Biochemist: The target is 4-hydroxyphenylacetate 3-monooxygenase from Actinomycetes.

Target sequence: MSTTATRLRLSTADGAEVEVAPTHLVVAGYTGRDQEAVRHHIDELAAIGVPEPETIPAFYPLDVDRLTTGDEVEVGGSATSGEVEPVLIRANGTYYLTVGSDHTDREMETVGIQLSKAACPKPIATTVIELGDPPALVDWDAIVVRSWVDDELYQEGTLASMLPITQVLAEWDQIGGTGDVALVLFGGTKPLLDGTFRYGRDWRMQLEVPGHAPIELAYTVSVTTPGRSS

Starting nanobody, numbered sequentially along the chain: QVQLAETGGGLVQPGGARTLSCAASESLGLFLSLGWYRQAPGKPRELVAEISKDGSTKYGDSLKGRFTISRDNAANTVNLQMNNLAPEDTALYYCNAKRIVSEELTDYWGQGTQVTVSS

Folding the sequences together gives this model.
């Protein structure tokens, strides 16, 4: 269990402010709804030497200090890119839904997935939708996520093709043994529209639940200047 | 989009040599592997040579010793040296790069360069 919490100030759509103090940050992978297709892709990667995950979905626990609500993401290399993800926050006896970016170092990804995700901060939006306890996901399949890099659309689609994030959480709780802890869970991402990474500076993420105003996240990427911070 | 551009093809006499070069639009370090494949008319595409990120290599059957794959990170190219060419080596030669994108193995292919060995 993490010994340090990250304090976040969040707002509901009505303007009510909430402070949460998660101690755990978990990024999920292989969260596609068609689990037979997921297994097939895992097998193809294993055939060329990429290790199979221990579980499906896969879970990548990160230091909670990688979580940020700031508008700047500092990275160590130029080949980094974001991924729009639904984000579930468990805290204060309730659940919140928001949007985040699984910003990832794509050069380090050729070395290891855990390392690549740990290399970059994980920004989340500060506007949230409170879901209650148990969390009430209304019309998960109709939720739309979008991302842009340098003002060009990068990802767009519904969450119909993804496992509901509450199902992903239940799998984590069983294997991680973290039941009651305050945590932030990234629920996986949609494929890229062009099927290739783009490495840009200005990122926007959006999660739109029907009947609600879209939740927005924006951040800029800056690269650590050699010789000053290395 | 990742782009791979092959050069070095053409007509060669039996016993001759050729070097094919593939320029990538992204740093070679971003790929799990880089390689060359070939396809003769009426035949399936087949592996010629592959080089992994750690420098290990793999060759198609009976090609090791005649063909050598190498990478030049400064030029951002992957190269195929072909020696002692024979008519059966006549094919369209494709550059390939492999990467994980969105949790799937993704292949990128060049348009190919023709090598023709006189019969």
């Amino acid at each position: 269990m993490s010994t340090t919490a990250t304090r976040l100030r969040l707002s509901t759509a009505d303007g009510a402010e909430v402070e949460v103090a998660p101690t755990h940050l978990v990024v999920a992978g292989y969260t596609g709804r068609d689990q037979e297709a997921v297994r097939h892709h895992i097998d193809e990667l294993a055939a060329i030497g990429v290790p199979e995950p221990e579980t499906i979905p896969a879970f990548y626990p990160l230091d909670v200090d990688r979580l940020t609500t700031g508008d700047e993401v500092e990275v160590g290399g130029s080949a980094t890119s974001g991924e729009v993800e639904p984000v579930l926050i468990r805290a204060n006896g309730t659940y919140y839904l928001t949007v985040g970016s699984d910003h990832t170092d794509r050069e380090m990804e050729t070395v290891g997935i855990q390392l690549s995700k740990a290399a970059c901060p994980k920004p989340i939006a500060t506007t949230v939708i409170e879901l209650g306890d148990p969390p009430a996901l209304v019309d998960w399949d109709a939720i739309v996520v979008r991302s842009w890099v340098d003002d060009e659309l990068y990802q767009e689609g519904t969450l119909a093709s993804m496992l509901p994030i509450t199902q992903v959480l239940a799998e984590w709780d069983q294997i991680g043994g973290t039941g009651d802890v305050a945590l932030v869970l990234f629920g996986g991402t949609k494929p890229l529209l062009d099927g290739t990474f783009r490495y840009g500076r200005d990122w926007r993420m959006q999660l739109e639940v029907p009947g609600h105003a879209p939740i927005e996240l924006a951040y800029t990427v800056s690269v650590t200047t050699p010789g000053r911070s290395s | 989009q990742v782009q791979l551009a092959e050069t070095g093809g053409g007509l060669v006499q039996p016993g001759g040599a050729r070097t094919l070069s593939c320029a990538a639009s992204e740093s070679l370090g971003l790929f799990l592997s880089l390689g060359w494949y070939r396809q003769a008319p009426g035949k399936p595409r087949e592996l010629v040579a592959e080089i992994s990120k750690d420098g290990s290599t793999k060759y198609g059957d009976s090609l090791k010793g005649r063909f050598t794959i190498s990478r030049d990170n400064a030029a951002n190219t992957v190269n195929l040296q072909m020696n002692n060419l024979a008519p059966e080596d006549t094919a369209l030669y494709y550059c390939n790069a492999k990467r994980i994108v969105s949790e799937e193995l993704t292949d990128y292919w060049g348009q190919g360069t023709q090598v023709t060995v006189s019969s």

Structural biologist: All structures and binding effects here are computed, not measured.

Biochemist: What happens with E26→S, L32→S, E103→K and Y108→E in the nanobody?

Structural biologist: E26 hydrogen-bonds to target Y199, and L32 rests against T110. E103 contacts target G29 and Y30, bonding to the latter's backbone, while Y108 bonds to the backbone of G195. The candidate is strongly disfavored by the calculation and dropped. No reliable binding geometry emerges, so no single substitution can be blamed.

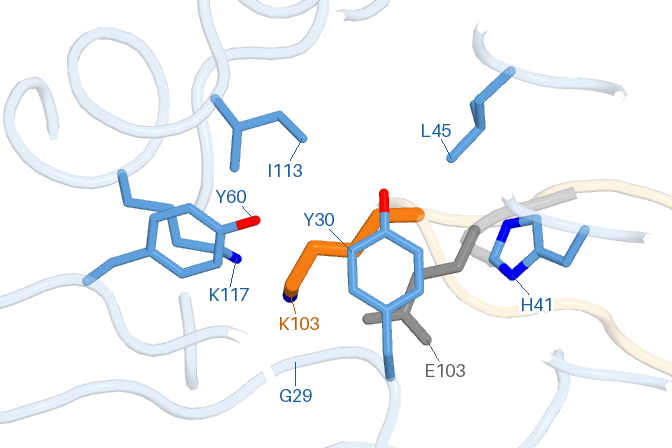
E103→K near target G29 and Y30, with the old side chain gray, the new one orange and target residues blue. Only one of the repeated predictions is pictured each time, with dashes for its possible hydrogen bonds; the text goes by what most predictions agree on, which may be fewer bonds.

Biochemist: And E104→H?

Structural biologist: E104, in CDR3, lies against target H41 and hydrogen-bonds to it. Predicted affinity is essentially unchanged, so the starting sequence remains the working design. Histidine keeps both interactions, suggesting that a negative charge is unnecessary here.

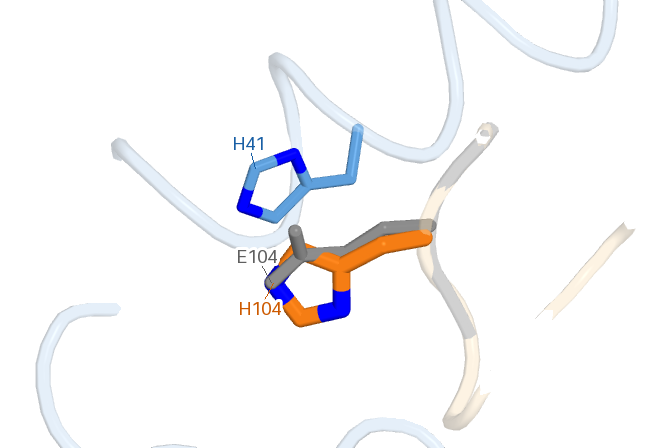
E104→H beside target H41.

Biochemist: What about F31→H with L105→V?

Structural biologist: F31 only grazes target T110, while L105 meets the helical residues L45 and I48. The calculation is indifferent, and neither substitution is kept. Histidine still grazes T110; valine retains both partners and adds E44, so a smaller side chain seems to suffice. Elsewhere, binder L32 and K98 gain contacts, while E26 loses its hydrogen bond.

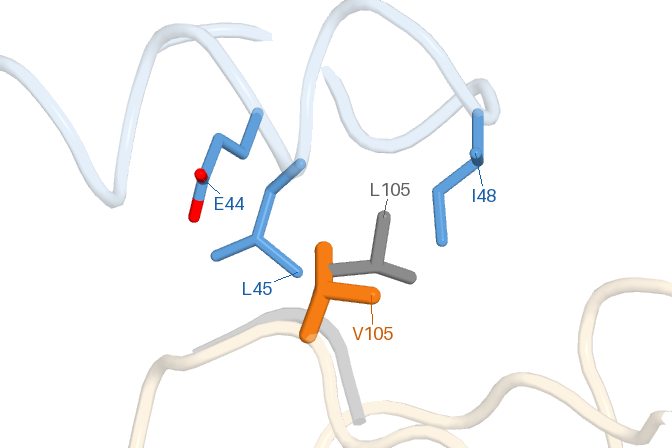
L105→V near target E44, L45 and I48.

Biochemist: How does S102→L with L105→A fare?

Structural biologist: S102 merely brushes target K190, P191 and L192; L105 sits against L45 and I48. The pair is predicted to stabilize the complex and enters the working design. L102 nestles among target E83, T189, P191, L192 and F197, while A105 touches E44 and L45. Leucine plausibly buries greasy surface that serine leaves uncovered, though alanine may contribute too.

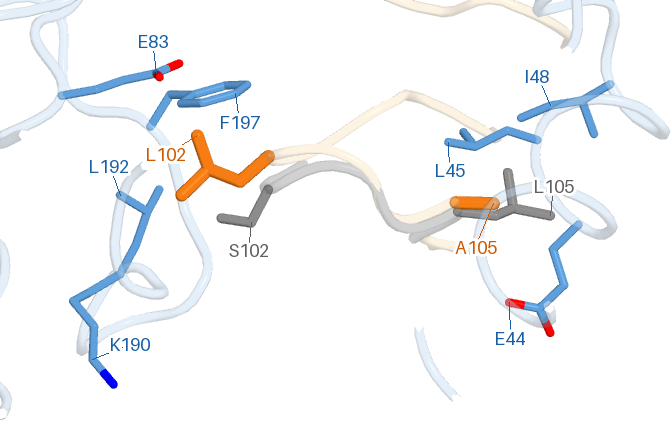
S102→L and L105→A with target E44, L45, E83, L192 and F197.

Biochemist: Take E26→M, K53→N, L102→D and E104→L.

Structural biologist: E26 now just skims target Y199, K53 in CDR2 hydrogen-bonds to T110, L102 fills its new niche, and E104 bonds to H41. Predicted affinity decreases sharply, and the candidate is discarded. Its placement is too uncertain to read contacts, but aspartate would bring negative charge near target E83 and nonpolar side chains, one possible cause.

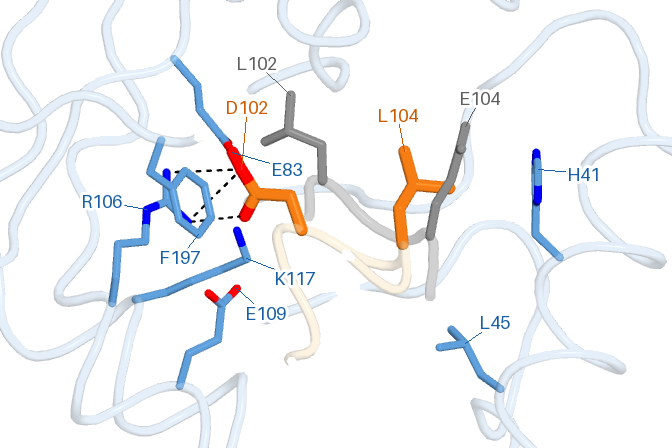
L102→D and E104→L near target H41, E83 and F197.

Biochemist: What does I100→K do?

Structural biologist: I100 contacts target L45 and E109. Predicted affinity holds steady, so isoleucine stays. Lysine lies along L45, V50 and I113 and forms a salt bridge with E109. However, binder L30 loses contact with target A79, R106 and Y199, which may cancel the benefit.

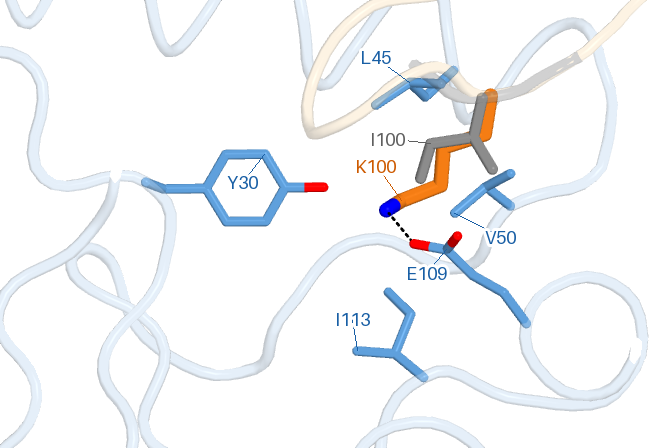
I100→K among target L45, V50, E109 and I113.

Biochemist: And its neighbor, R99→L?

Structural biologist: R99 leans on target F197 and hydrogen-bonds to Y199. This substitution is predicted to destabilize the complex and is left behind. Leucine still reaches F197 but cannot make the hydrogen bond, so arginine's polar tip probably matters.

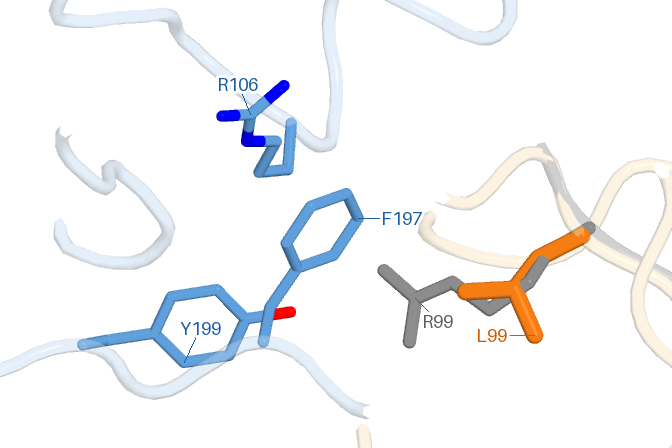
R99→L near target F197 and Y199.

Biochemist: Suppose we combine I100→M and E103→V.

Structural biologist: I100 touches target L45 and E109; E103 contacts G29 and Y30 and bonds to the Y30 backbone. The calculation disfavors the pair, so the working design stands. Methionine reaches L45, V50 and I113, while valine keeps only a nonpolar contact with Y30. The lost backbone bond is a plausible cost, though the effects aren't separated.

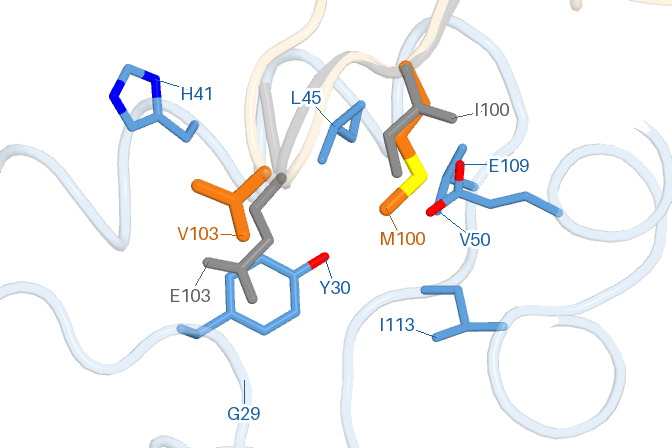
I100→M and E103→V with target G29, Y30, L45, V50 and I113.

Biochemist: What about G29→R, I100→K, V101→I and D107→E?

Structural biologist: Binder G29, in CDR1, hardly reaches target E107 and T110. I100 meets L45 and E109, V101 meets F197, and D107 has no consistent partner. Predicted affinity increases, and all four join the working design. R29 lies against target E107, K100 makes its salt bridge with E109, and I101 stays on F197; binder position 107 remains unengaged. Positive charge plausibly suits this acidic helix, but I100→K alone is neutral, so the gain seems to need its companions.

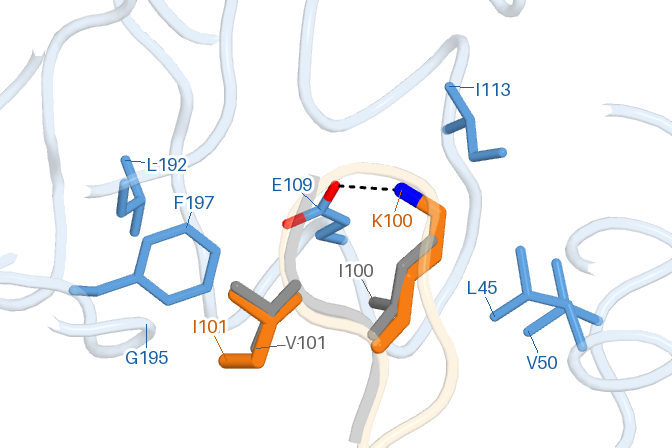
I100→K and V101→I near target L45, V50, E109, I113 and F197.

Biochemist: How about L28→I, K100→P, I101→V and L102→S?

Structural biologist: L28 makes no lasting target contact. K100 bridges to target E109, I101 touches F197, and L102 occupies the niche beside it. The combination is predicted to destabilize the complex and is not retained. I28 stays unengaged and V101 touches L192 and F197, but proline keeps only V50, and serine scarcely reaches the niche. Those losses probably outweigh the hydrogen bonds regained by binder E26, E104 and Y108.

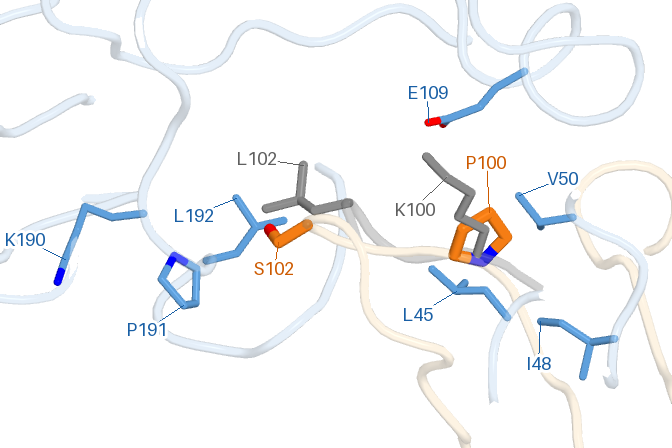
L102→S and K100→P near target V50, E109, P191 and L192.

Biochemist: Consider L30→K, K100→H, I101→L and E104→Q.

Structural biologist: L30 sits among target A79, E107 and Y199. K100 pairs with E109, I101 contacts F197, and E104 rests against H41. The calculation strongly disfavors this candidate, and it is set aside. With no dependable docking arrangement, contacts cannot explain the result.

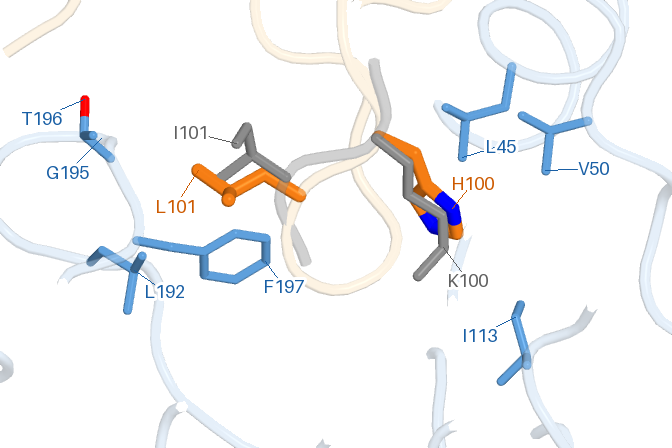
K100→H and I101→L near target L45, V50, I113 and F197.

Biochemist: And E26→M, L30→F, F31→I and K53→E?

Structural biologist: E26 and F31 lightly touch target Y199 and T110, respectively. L30 contacts A79, E107 and Y199, and K53 bonds to T110. Predicted affinity decreases steeply, so none is adopted. No trustworthy placement results. Phenylalanine might crowd its site, or glutamate might be repelled by the acidic helix, but both are conjecture.

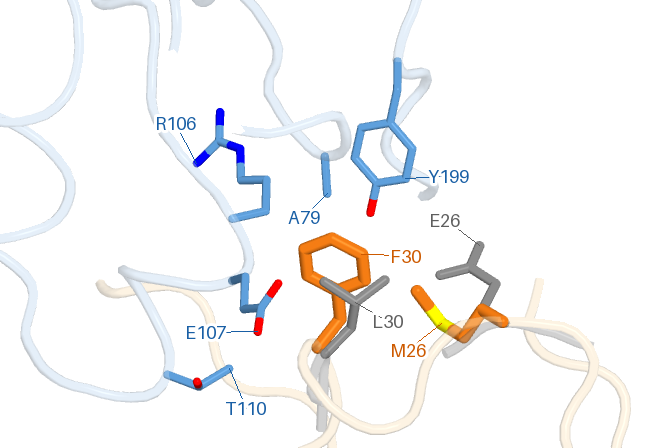
L30→F and E26→M, overlaid on the earlier design's pose, near target A79, E107 and Y199.

Biochemist: What does L102→I do by itself?

Structural biologist: L102 contacts target E83, T189, P191, L192 and F197. Predicted affinity is about the same, and leucine stays. Isoleucine keeps all but P191, suggesting that hydrophobic bulk matters more than exact branching.

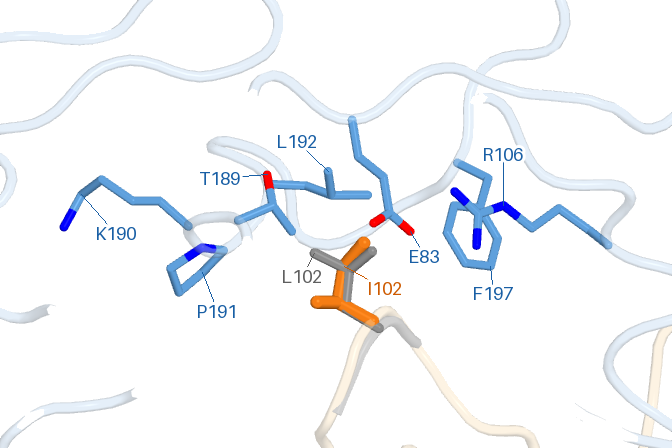
L102→I among target E83, T189, P191, L192 and F197.

Biochemist: And S33→I?

Structural biologist: S33, in CDR1, has no regular contact with the target. The substitution is favored by the calculation and goes into the working design. Isoleucine reaches target I48, while binder A105 loses its contact there. The larger nonpolar side chain probably covers I48 more effectively.

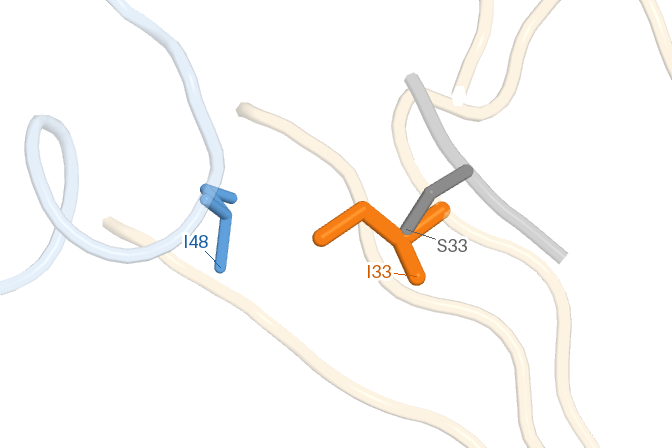
S33→I beside target I48.

Biochemist: What about R29→S with I101→G?

Structural biologist: R29 now forms a salt bridge with target E107, and I101 lies against F197. Together the substitutions are predicted to destabilize the complex, so neither is kept. Serine offers E107 a hydrogen bond without the charge pairing, and glycine all but loses F197. Either loss, or added loop flexibility, could be responsible.

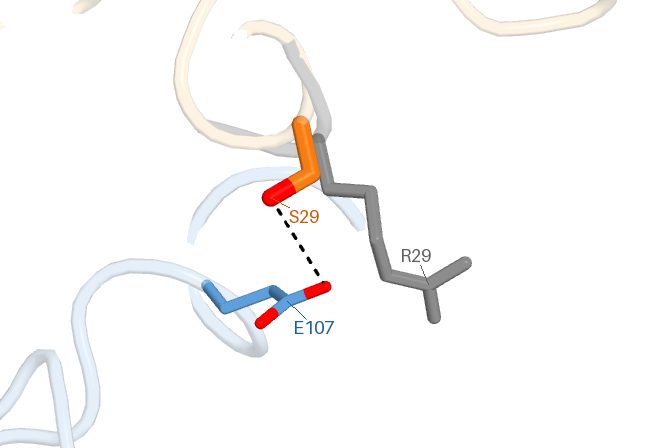
R29→S beside target E107.

Biochemist: Which design is best overall?

Structural biologist: The one carrying G29→R, S33→I, I100→K, V101→I, S102→L, L105→A and D107→E. Its interface is confidently modelled, and its predicted affinity is far above the start's.

Final sequence: QVQLAETGGGLVQPGGARTLSCAASESLRLFLILGWYRQAPGKPRELVAEISKDGSTKYGDSLKGRFTISRDNAANTVNLQMNNLAPEDTALYYCNAKRKILEEATEYWGQGTQVTVSS

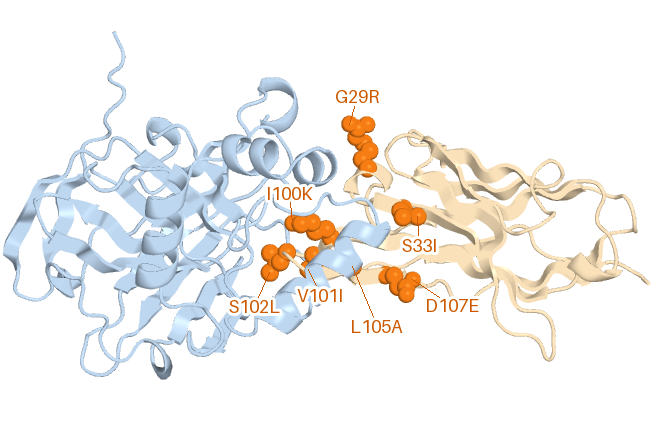
The final complex, with the target pale blue, the binder pale orange and side chains that differ from the start as orange spheres.

Biochemist: So what does this target want from a binder?

Structural biologist: The predictions favor hydrophobic bulk in CDR1 and CDR3, flanked by well-placed polar groups. That means leucine or isoleucine at binder position 102, beside target L192 and F197, and isoleucine at 33, against I48. Arginine at 99 is preferred to leucine, apparently for its bond to Y199.

Evidence from combined substitutions is less direct. It supports R29 and K100 facing target E107 and E109, valine or isoleucine at 101 against F197, and E103 bonding to the Y30 backbone. Binder L30, L32 and K53 also contact the target, and every candidate replacing any of them is strongly disfavored, always alongside other substitutions. Position 104 tolerates histidine, and 105 can be small.

The predictions argue against stripping the polar tips from 99 or 103, putting serine or aspartate at 102, and introducing proline at 100 or glycine at 101, though of these only the change at 99 is assessed alone.